# Mutating a minibinder against Hypoxic response protein 1

Target, Hypoxic response protein 1 from Planctomycetota: MSLVRDVLAGKGRNVATVPLGANALDAVQVMHDRRIGAVVVMDGEEIAGIFTERDVMNRIVFEGRDAADTPIRDVMTDKVAFVVPHTSLETCRTIMTRHKLRHLPVIEAGKLVGIISAGDILARELKDSEETIRYLHEYMHGGV

Starting binder: EKFIPIIDVDDDDEEKAAKALRRKLKELRKAGVEPGDIVVFMRPSRKNKAWRAALNLYDRFIEAMEEERQ

The predicted pose of the binder on its target:
Amino acid sequence: MSLVRDVLAGKGRNVATVPLGANALDAVQVMHDRRIGAVVVMDGEEIAGIFTERDVMNRIVFEGRDAADTPIRDVMTDKVAFVVPHTSLETCRTIMTRHKLRHLPVIEAGKLVGIISAGDILARELKDSEETIRYLHEYMHGGV
Amino acid sequence: EKFIPIIDVDDDDEEKAAKALRRKLKELRKAGVEPGDIVVFMRPSRKNKAWRAALNLYDRFIEAMEEERQ
């Protein structure tokens, strides 16, 4: 059974963040430059919230706001689900589906150590399936 | 369907929130819930440190349960 820590080992533990004093364009710039769907909003060393591509669509584009003039605190998601390195990917999938989330911050010893996306889970599950298919192909190599 | 207990931490008082979380985690441990199956929802804020205290206690429960299984 794959765990959150197995995914973080593969993708790294570098977490993209912006300060609470940032505007939404600053966050979008980070998301664009790093090719990621979410950033964590920090108030000093404290997590203040998460800002996602869904927030961009729903709270900036749909609302007709100028991202450069919009404080991130006004448009971030401020009720956050946290998981830990020992959390199973099955649990992550279930929570993401049940609560319509695509990103889960990972906390270890009270500190932010990573973020898991729905895409990260899919990539890991696809890799696991490819390894199973390759094993079955190698097992059957002596046939026909 | 997999049962995933959710602990919703809304209390601004860090000590009160930590006490509530500890009580809930003990209940789930007695019920045989794996520590990795528990998810915590909270509203982090500048005045609210309950999320950090809650997750530190959760980490301690994970360590304690793993030691018992050995």
């Amino acid at each position: 059974m794959s765990l959150v820590r197995d995914v973080l080992a593969g993708k790294g533990r570098n977490v993209a963040t912006v300060p609470l004093g940032a505007n939404a364009l600053d966050a979008v710039q980070v998301m664009h430059d790093r090719r990621i769907g979410a950033v964590v909003v920090m108030d000093g060393e404290e997590i203040a919230g998460i800002f996602t591509e869904r927030d961009v669509m729903n709270r900036i584009v749909f609302e007709g706001r100028d991202a450069a003039d919009t404080p991130i605190r006004d448009v971030m998601t401020d009720k956050v689900a946290f998981v830990v390195p020992h959390t199973s990917l099955e649990t992550c999938r279930t929570i993401m589906t049940r609560h319509k989330l695509r990103h889960l911050p990972v906390i270890e010893a009270g500190k932010l150590v990573g973020i898991i996306s729905a895409g990260d889970i899919l990539a890991r599950e696809l890799k696991d399936s490819e390894e199973t298919i390759r094993y079955l192909h190698e097992y059957m190599h002596g046939g026909v | 369907e997999k049962f995933i207990p959710i602990i919703d931490v809304d209390d601004d008082d860090e000590e009160k929130a930590a006490k509530a979380l500890r009580r809930k985690l003990k209940e789930l441990r007695k019920a045989g819930v794996e520590p990795g199956d528990i998810v915590v929802f909270m509203r982090p804020s500048r005045k609210n440190k309950a999320w950090r205290a809650a997750l530190n206690l959760y980490d301690r429960f994970i360590e304690a349960m793993e030691e018992e299984r050995q």

Nothing here was tested at the bench: all structures and effects on binding are a model's predictions.

## Step 1: E66A

Q: What happens when Glu66, in the binder's second helix, becomes alanine?

A: Computed binding goes up sharply, and E66A enters the running best. Glu66 hydrogen-bonded to target His86, whereas alanine simply rests against it. Nearby, binder Pro35 now meets His86, and the backbone of binder Gly36 hydrogen-bonds to target Ser88 and Thr91. The smaller side chain probably lets this loop settle against the target.

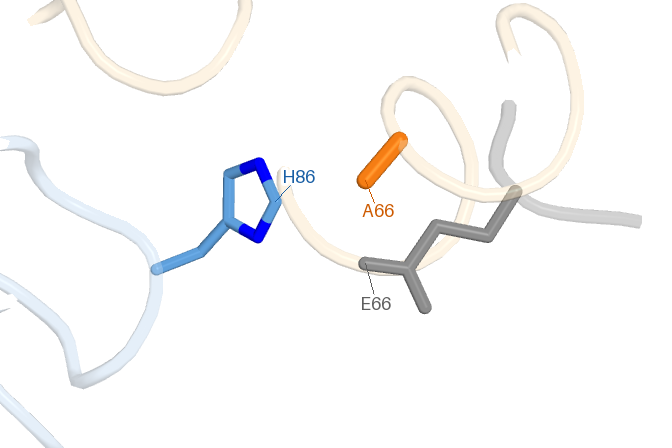
E66A beside target His86, with the old side chain gray, the new one orange and target residues blue. Only one of the repeated predictions is pictured each time, with dashes for its possible hydrogen bonds; the text goes by what most predictions agree on, which may be fewer bonds.

## Step 2: D37G/P44G

Q: How does the binder fare with glycine at loop positions 37 and 44?

A: Computed binding holds level, so neither mutation is kept. Position 37 loses its hydrogen bond to target Thr91. Position 44 gives up proline's contact with target Ile47, Ala48, Val80 and Phe82, but gains a backbone hydrogen bond to target Asp78. Glycine has the backbone NH that proline lacks, and the new bond may offset the losses.

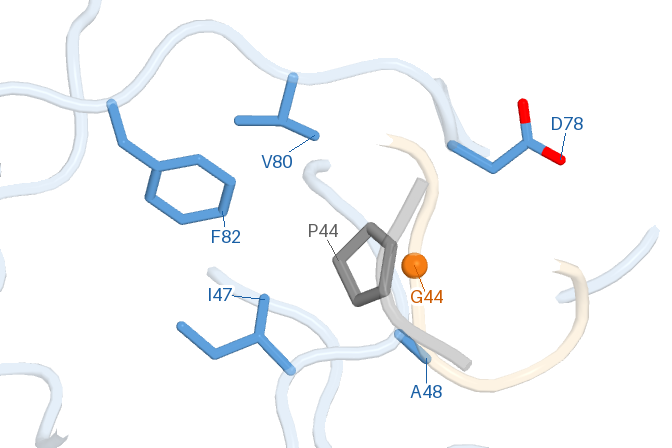
P44G with target Ile47, Ala48, Asp78, Val80 and Phe82.

## Step 3: R46K/E63K

Q: What do lysines do in place of binder Arg46, in a loop, and Glu63, in the second helix?

A: They leave computed binding about where it was and are not adopted. Arg46 lay against target Leu20, close to the like-charged Arg73, while Lys46 finds no lasting partner. Glu63 only grazed the target, and Lys63 forms a salt bridge with target Glu108. Exposed salt bridges compete with water, which may be why this trade brings no net gain.

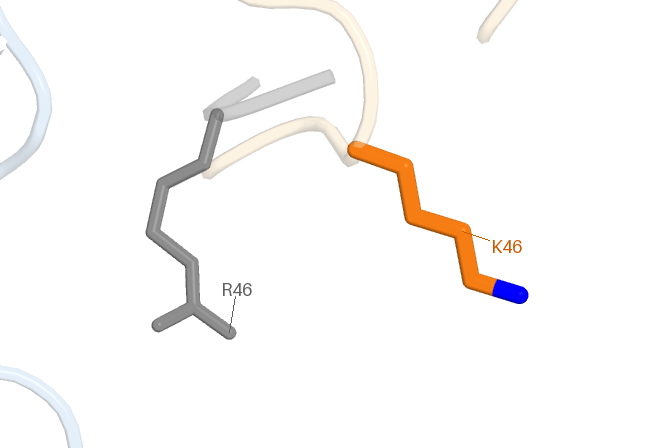
R46K, with the old binder laid onto the new pose and no target residue near enough to draw.

## Step 4: P44L

Q: What about leucine at binder loop position 44?

A: There is no real change in computed binding, and the running best stands. Leucine covers the same hydrophobic patch as proline (target Ile47, Ala48, Val80 and Phe82) and adds the backbone hydrogen bond to target Asp78. Binder Asn56, however, loses touch with target Ala109, as it did in step 2.

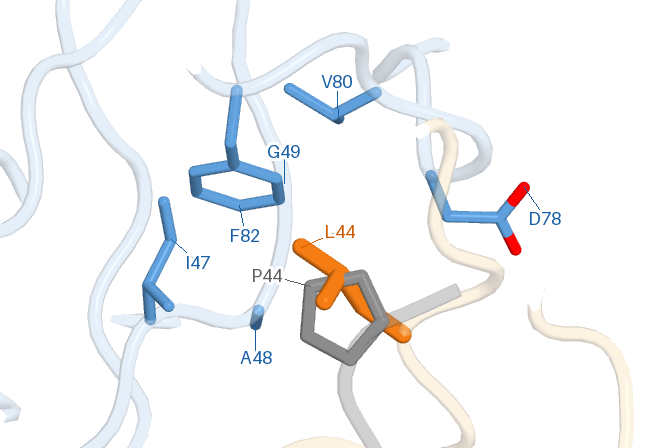
P44L among target Ile47, Ala48, Asp78, Val80 and Phe82.

## Step 5: R43K/R52E

Q: What follows when binder Arg43, on the second strand, becomes lysine and Arg52, in the second helix, becomes glutamate?

A: Computed binding goes down, and the pair is dropped. Lys43 preserves the salt bridge to target Asp78, though not the contact with target Lys79. At position 52, a salt bridge to target Glu46 turns into a meeting of negative charges. That repulsion is the likelier cause, but neither mutation is tested alone.

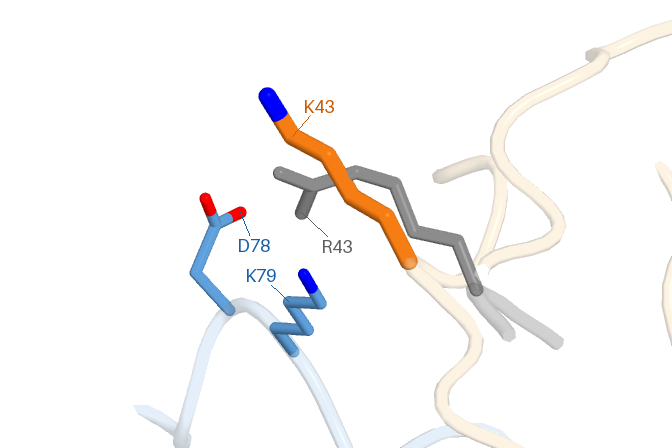
R43K next to target Asp78 and Lys79.

## Step 6: I6E/P44L

Q: What does glutamate at position 6, on the binder's first strand, do together with leucine at 44?

A: Computed binding goes up, and both mutations join the running best. Ile6 leaned on target Ile95 and His99. Glutamate keeps those contacts while adding a salt bridge to target Arg98 and a hydrogen bond to His99. Leu44 behaves as in step 4, where it made no difference alone, so the gain probably comes from Glu6 or its pairing with Leu44. Glutamate seems suited to this spot, with a carbon stem for the hydrophobic surface and an acidic tip for the basic rim.

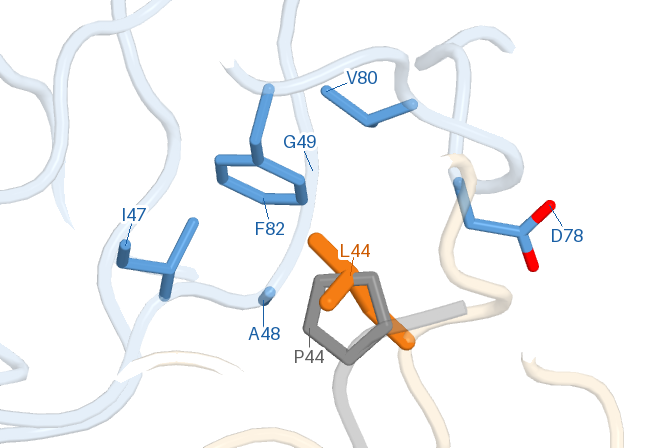
P44L, here made alongside I6E, with target Ile47, Ala48, Asp78, Val80 and Phe82.

## Step 7: M42I

Q: What does isoleucine do in place of Met42 on the binder's second strand?

A: Computed binding hardly moves, so methionine stays. Either residue pairs its backbone with target Val80 and sets its side chain against target Phe82. Elsewhere, binder Lys49 gains salt bridges to target Asp43 and Glu46, while binder Ile62 slips off target His86.

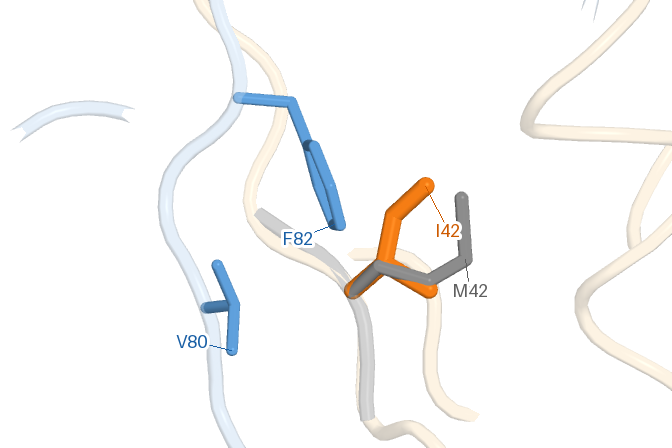
M42I beside target Val80 and Phe82.

## Step 8: V40L

Q: And leucine for binder Val40, on the same strand?

A: This sends computed binding down, and valine is retained. The backbone hydrogen bond to target Phe82 survives, but binder Gly36 loses its bond to target Ser88 and binder Tyr58 leaves target Val83. New contacts at binder Lys49 and Asp59 apparently fail to compensate. Leucine is larger and less inclined to form strands, so it may nudge its neighbours out of position.

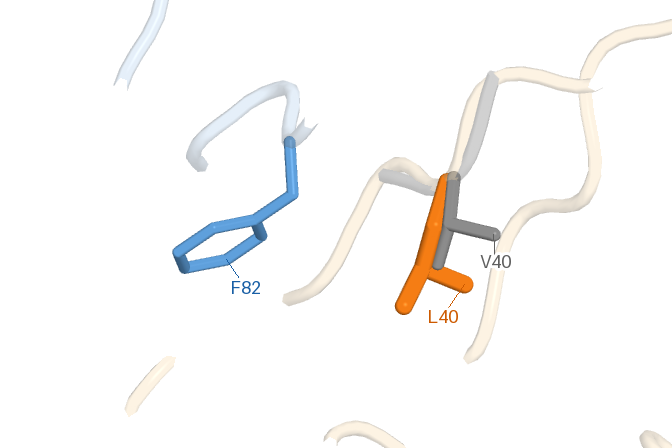
V40L beside target Phe82.

## Step 9: D37N/S45M

Q: What comes of changing binder loop residues Asp37 to asparagine and Ser45 to methionine?

A: Computed binding goes down steeply, and both are discarded. Asp37 had hydrogen-bonded to target Thr91, while Ser45 had no regular partner. The variant cannot be placed reliably on the target, so there are no new contacts to explain the result. Step 2 tolerated losing the Asp37 bond, which makes that loss alone an unlikely cause.

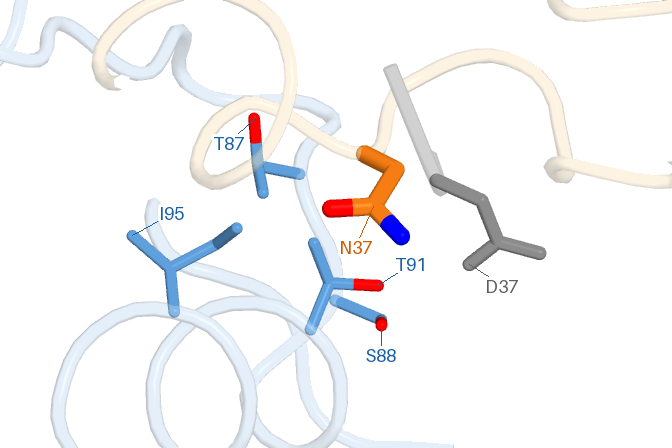
D37N, with the variant laid onto the earlier design's pose, near target Thr87, Ser88, Thr91 and Ile95.

## Step 10: K24R/Y58F

Q: How do arginine at 24, in the binder's first helix, and phenylalanine at 58, in its second, perform?

A: Computed binding is essentially unchanged, and neither is carried forward. Position 24 has no stable contact with the target in either form. Phe58 lacks tyrosine's hydrogen bond to the backbone of target Phe82, but its ring still lies against target Phe82, Val83 and Val84. The hydroxyl therefore looks dispensable.

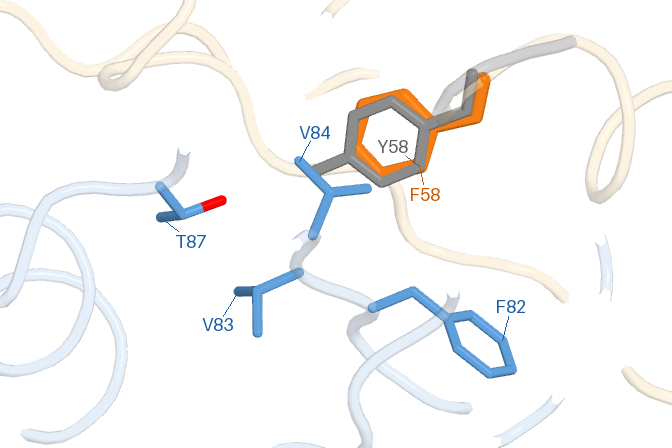
Y58F with target Phe82, Val83, Val84 and Thr87.

## Step 11: R43N/Y58L

Q: What if binder Arg43 becomes asparagine and Tyr58 becomes leucine?

A: The result is a large drop in computed binding, so the running best is left alone. Asn43 only brushes target Asp78 and Lys79, and the salt bridge is gone. Leu58 no longer holds contact with target Phe82, Val83 or Val84, and binder Trp51, Asn56 and Ile62 lose contacts too. Beside step 10, this suggests that position 58 needs a ring's reach, although the lost charge at 43 could matter as much.

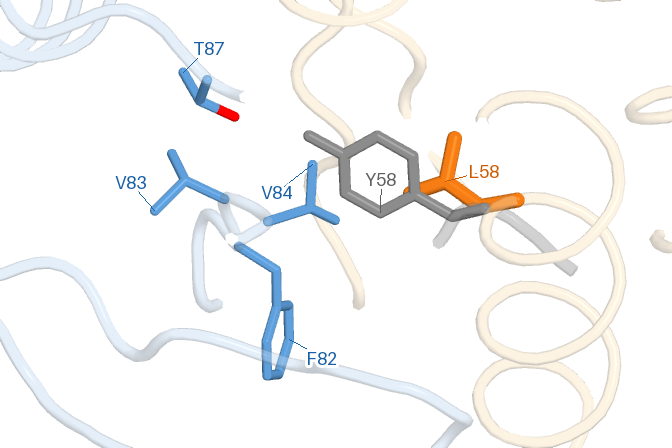
Y58L with target Phe82, Val83, Val84 and Thr87.

## Step 12: G36E

Q: What is the effect of giving binder Gly36, in the loop before the second strand, a glutamate side chain?

A: Computed binding stays much the same, and glycine remains. The backbone hydrogen bonds to target Ser88 and Thr91 persist, and the side chain adds contact with target Met1, His86, Thr87 and Ser88. It forms no salt bridge, so the cost of shielding its charge from water may cancel the extra contact.

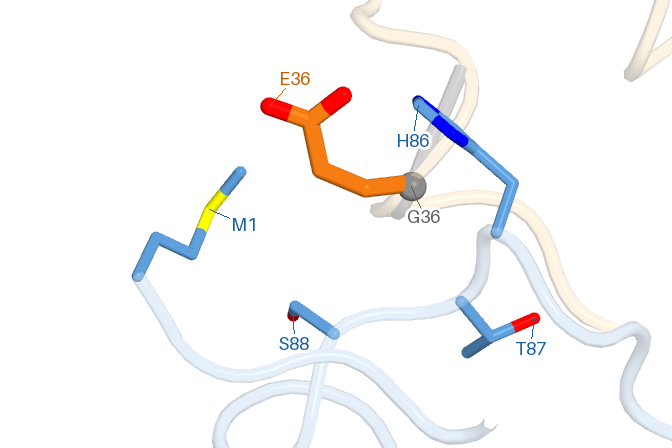
G36E among target Met1, His86, Thr87 and Ser88.

## Step 13: E14A

Q: What does alanine do in place of Glu14 in the binder's first helix?

A: It makes no appreciable difference to computed binding and is not kept. Neither residue engages the target consistently, so the interface has little to gain or lose.

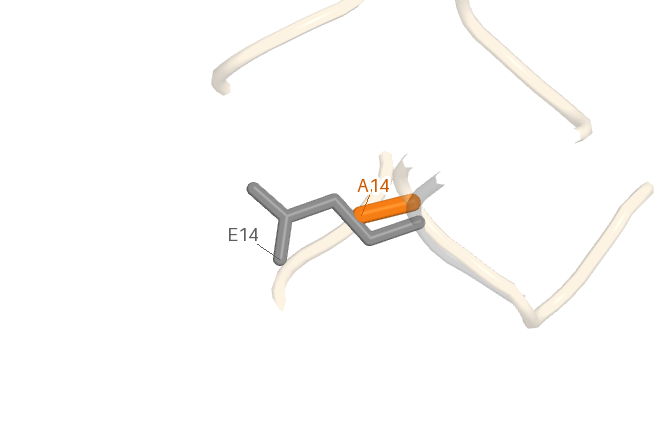
E14A, with no target residue close enough to be drawn.

## Step 14: F41A/L44V

Q: How does the binder respond to alanine for Phe41, on its second strand, and valine for Leu44?

A: Computed binding goes down, and both are set aside. Phe41 reached target Ala81 and His99, whereas alanine reaches only Ala81. Val44 keeps the backbone bond to target Asp78 and most of the hydrophobic patch, but loses target Val80. Given how tolerant position 44 has been, the missing ring is the stronger suspect, though it is not isolated here.

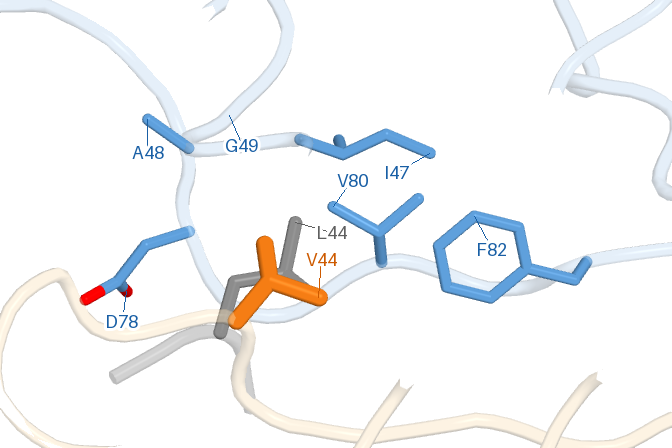
L44V among target Ile47, Ala48, Asp78, Val80 and Phe82.

## Step 15: R52S/D59N

Q: What happens with serine for Arg52 and asparagine for Asp59, both in the binder's second helix?

A: Down goes computed binding, and the original residues stay. Ser52 offers target Glu46 a hydrogen bond in place of arginine's salt bridge and close contact. Asn59 retains aspartate's contacts with target Val84, Glu108 and Ala109 and adds a hydrogen bond to the backbone of target Ile107. Binder Glu63 also loses its salt bridge to target Arg5. As in step 5, losing Arg52 is a plausible but unproven cause.

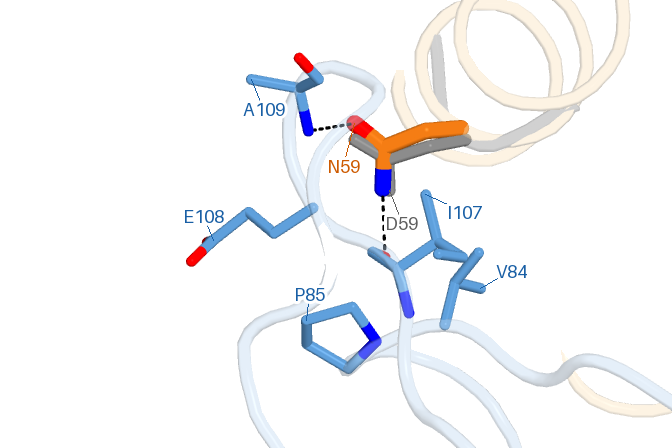
D59N with target Val84, Ile107, Glu108 and Ala109.

## Step 16: M42I/N56W

Q: What does isoleucine at 42 do when combined with tryptophan for Asn56 in the binder's second helix?

A: Together they take computed binding up, and both pass into the running best. Ile42 keeps methionine's contacts with target Val80 and Phe82. Trp56 lies on target Ala109 and Gly110, as asparagine did. Binder Lys49 gains salt bridges to target Asp43 and Glu46, but it also did so in step 7, where M42I alone brought no benefit. That points to tryptophan, perhaps with help from Ile42: its broad ring probably covers these small, flat residues more fully.

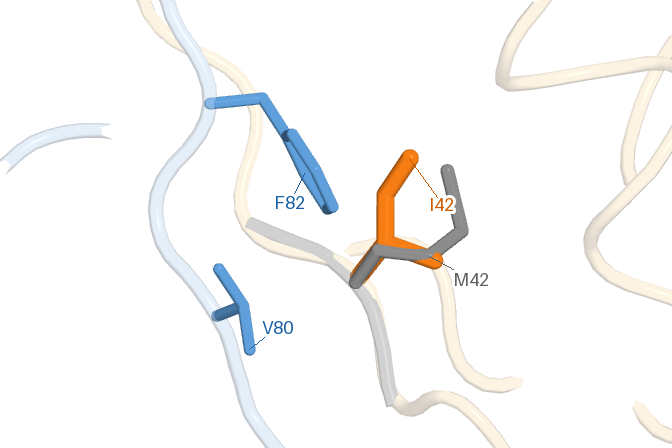
M42I, here made alongside N56W, with target Val80 and Phe82.

## Step 17: P35A/L55K

Q: What results from alanine for binder loop residue Pro35 and lysine for Leu55 in the second helix?

A: Computed binding goes down a long way, and neither is accepted. Ala35 scarcely reaches target His86, which proline rested against. Leu55 sat on target Phe82 and Ile107, but lysine leaves them for a salt bridge with target Glu46 and a hydrogen bond to the backbone of target Gly110. Binder Lys49 loses its salt bridges, and binder Arg46 leaves target Leu20. Trading hydrophobic contact for charge probably hurts, though the proline's loss may contribute.

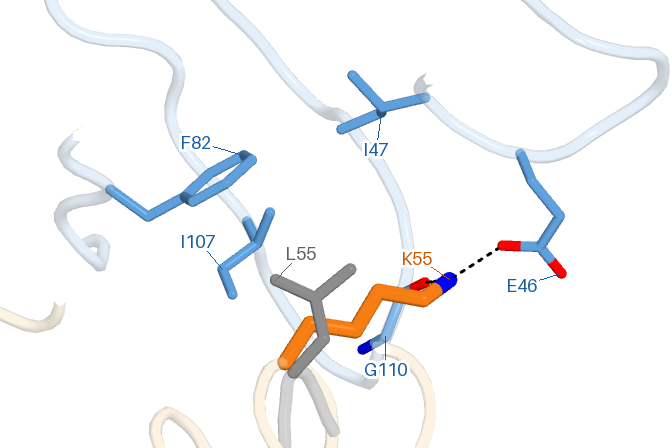
L55K with target Glu46, Ile47, Phe82, Ile107 and Gly110.

## What this target wants from a binder

The best design overall carries I6E/M42I/P44L/N56W/E66A. Its computed binding is far above that of the starting binder, and its interface is predicted with confidence.

Final binder: EKFIPEIDVDDDDEEKAAKALRRKLKELRKAGVEPGDIVVFIRLSRKNKAWRAALWLYDRFIEAMAEERQ

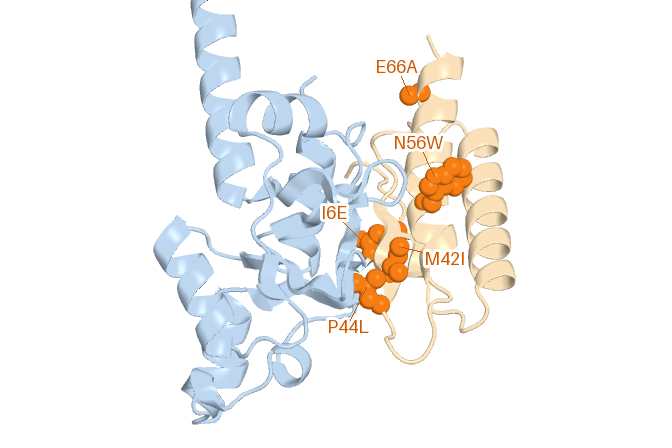
The final complex, with the target pale blue, the binder pale orange and side chains that differ from the start as orange spheres.

The predictions favor a binder strand that pairs with the target's backbone, from binder positions 40 and 42 to target Phe82 and Val80. Valine suits 40 better than leucine, while 42 accepts methionine or isoleucine and 44 is forgiving.

Around that strand, they favor hydrophobic side chains on the binder: Phe41 against target Ala81 and His99, Leu55 against target Phe82 and Ile107, an aromatic ring at 58 along target Phe82 to Val84, and tryptophan at 56 over target Ala109 and Gly110. The clearest single lesson is alanine rather than glutamate at 66, which appears to let the binder's Pro35–Gly36 loop reach target His86, Ser88 and Thr91.

At the edges, they favor complementary charges: binder Glu6 for target Arg98, a positive residue at 43 for target Asp78, and binder Arg52 for target Glu46. Much of this rests on paired mutations, so individual roles are inferred.

Designs are predicted to fare worse when they shrink the rings at binder 41 or 58, put a charge at 55, remove the positive charge at 43 or 52, or combine D37N with S45M. Extra contacts or salt bridges alone often leave computed binding unchanged.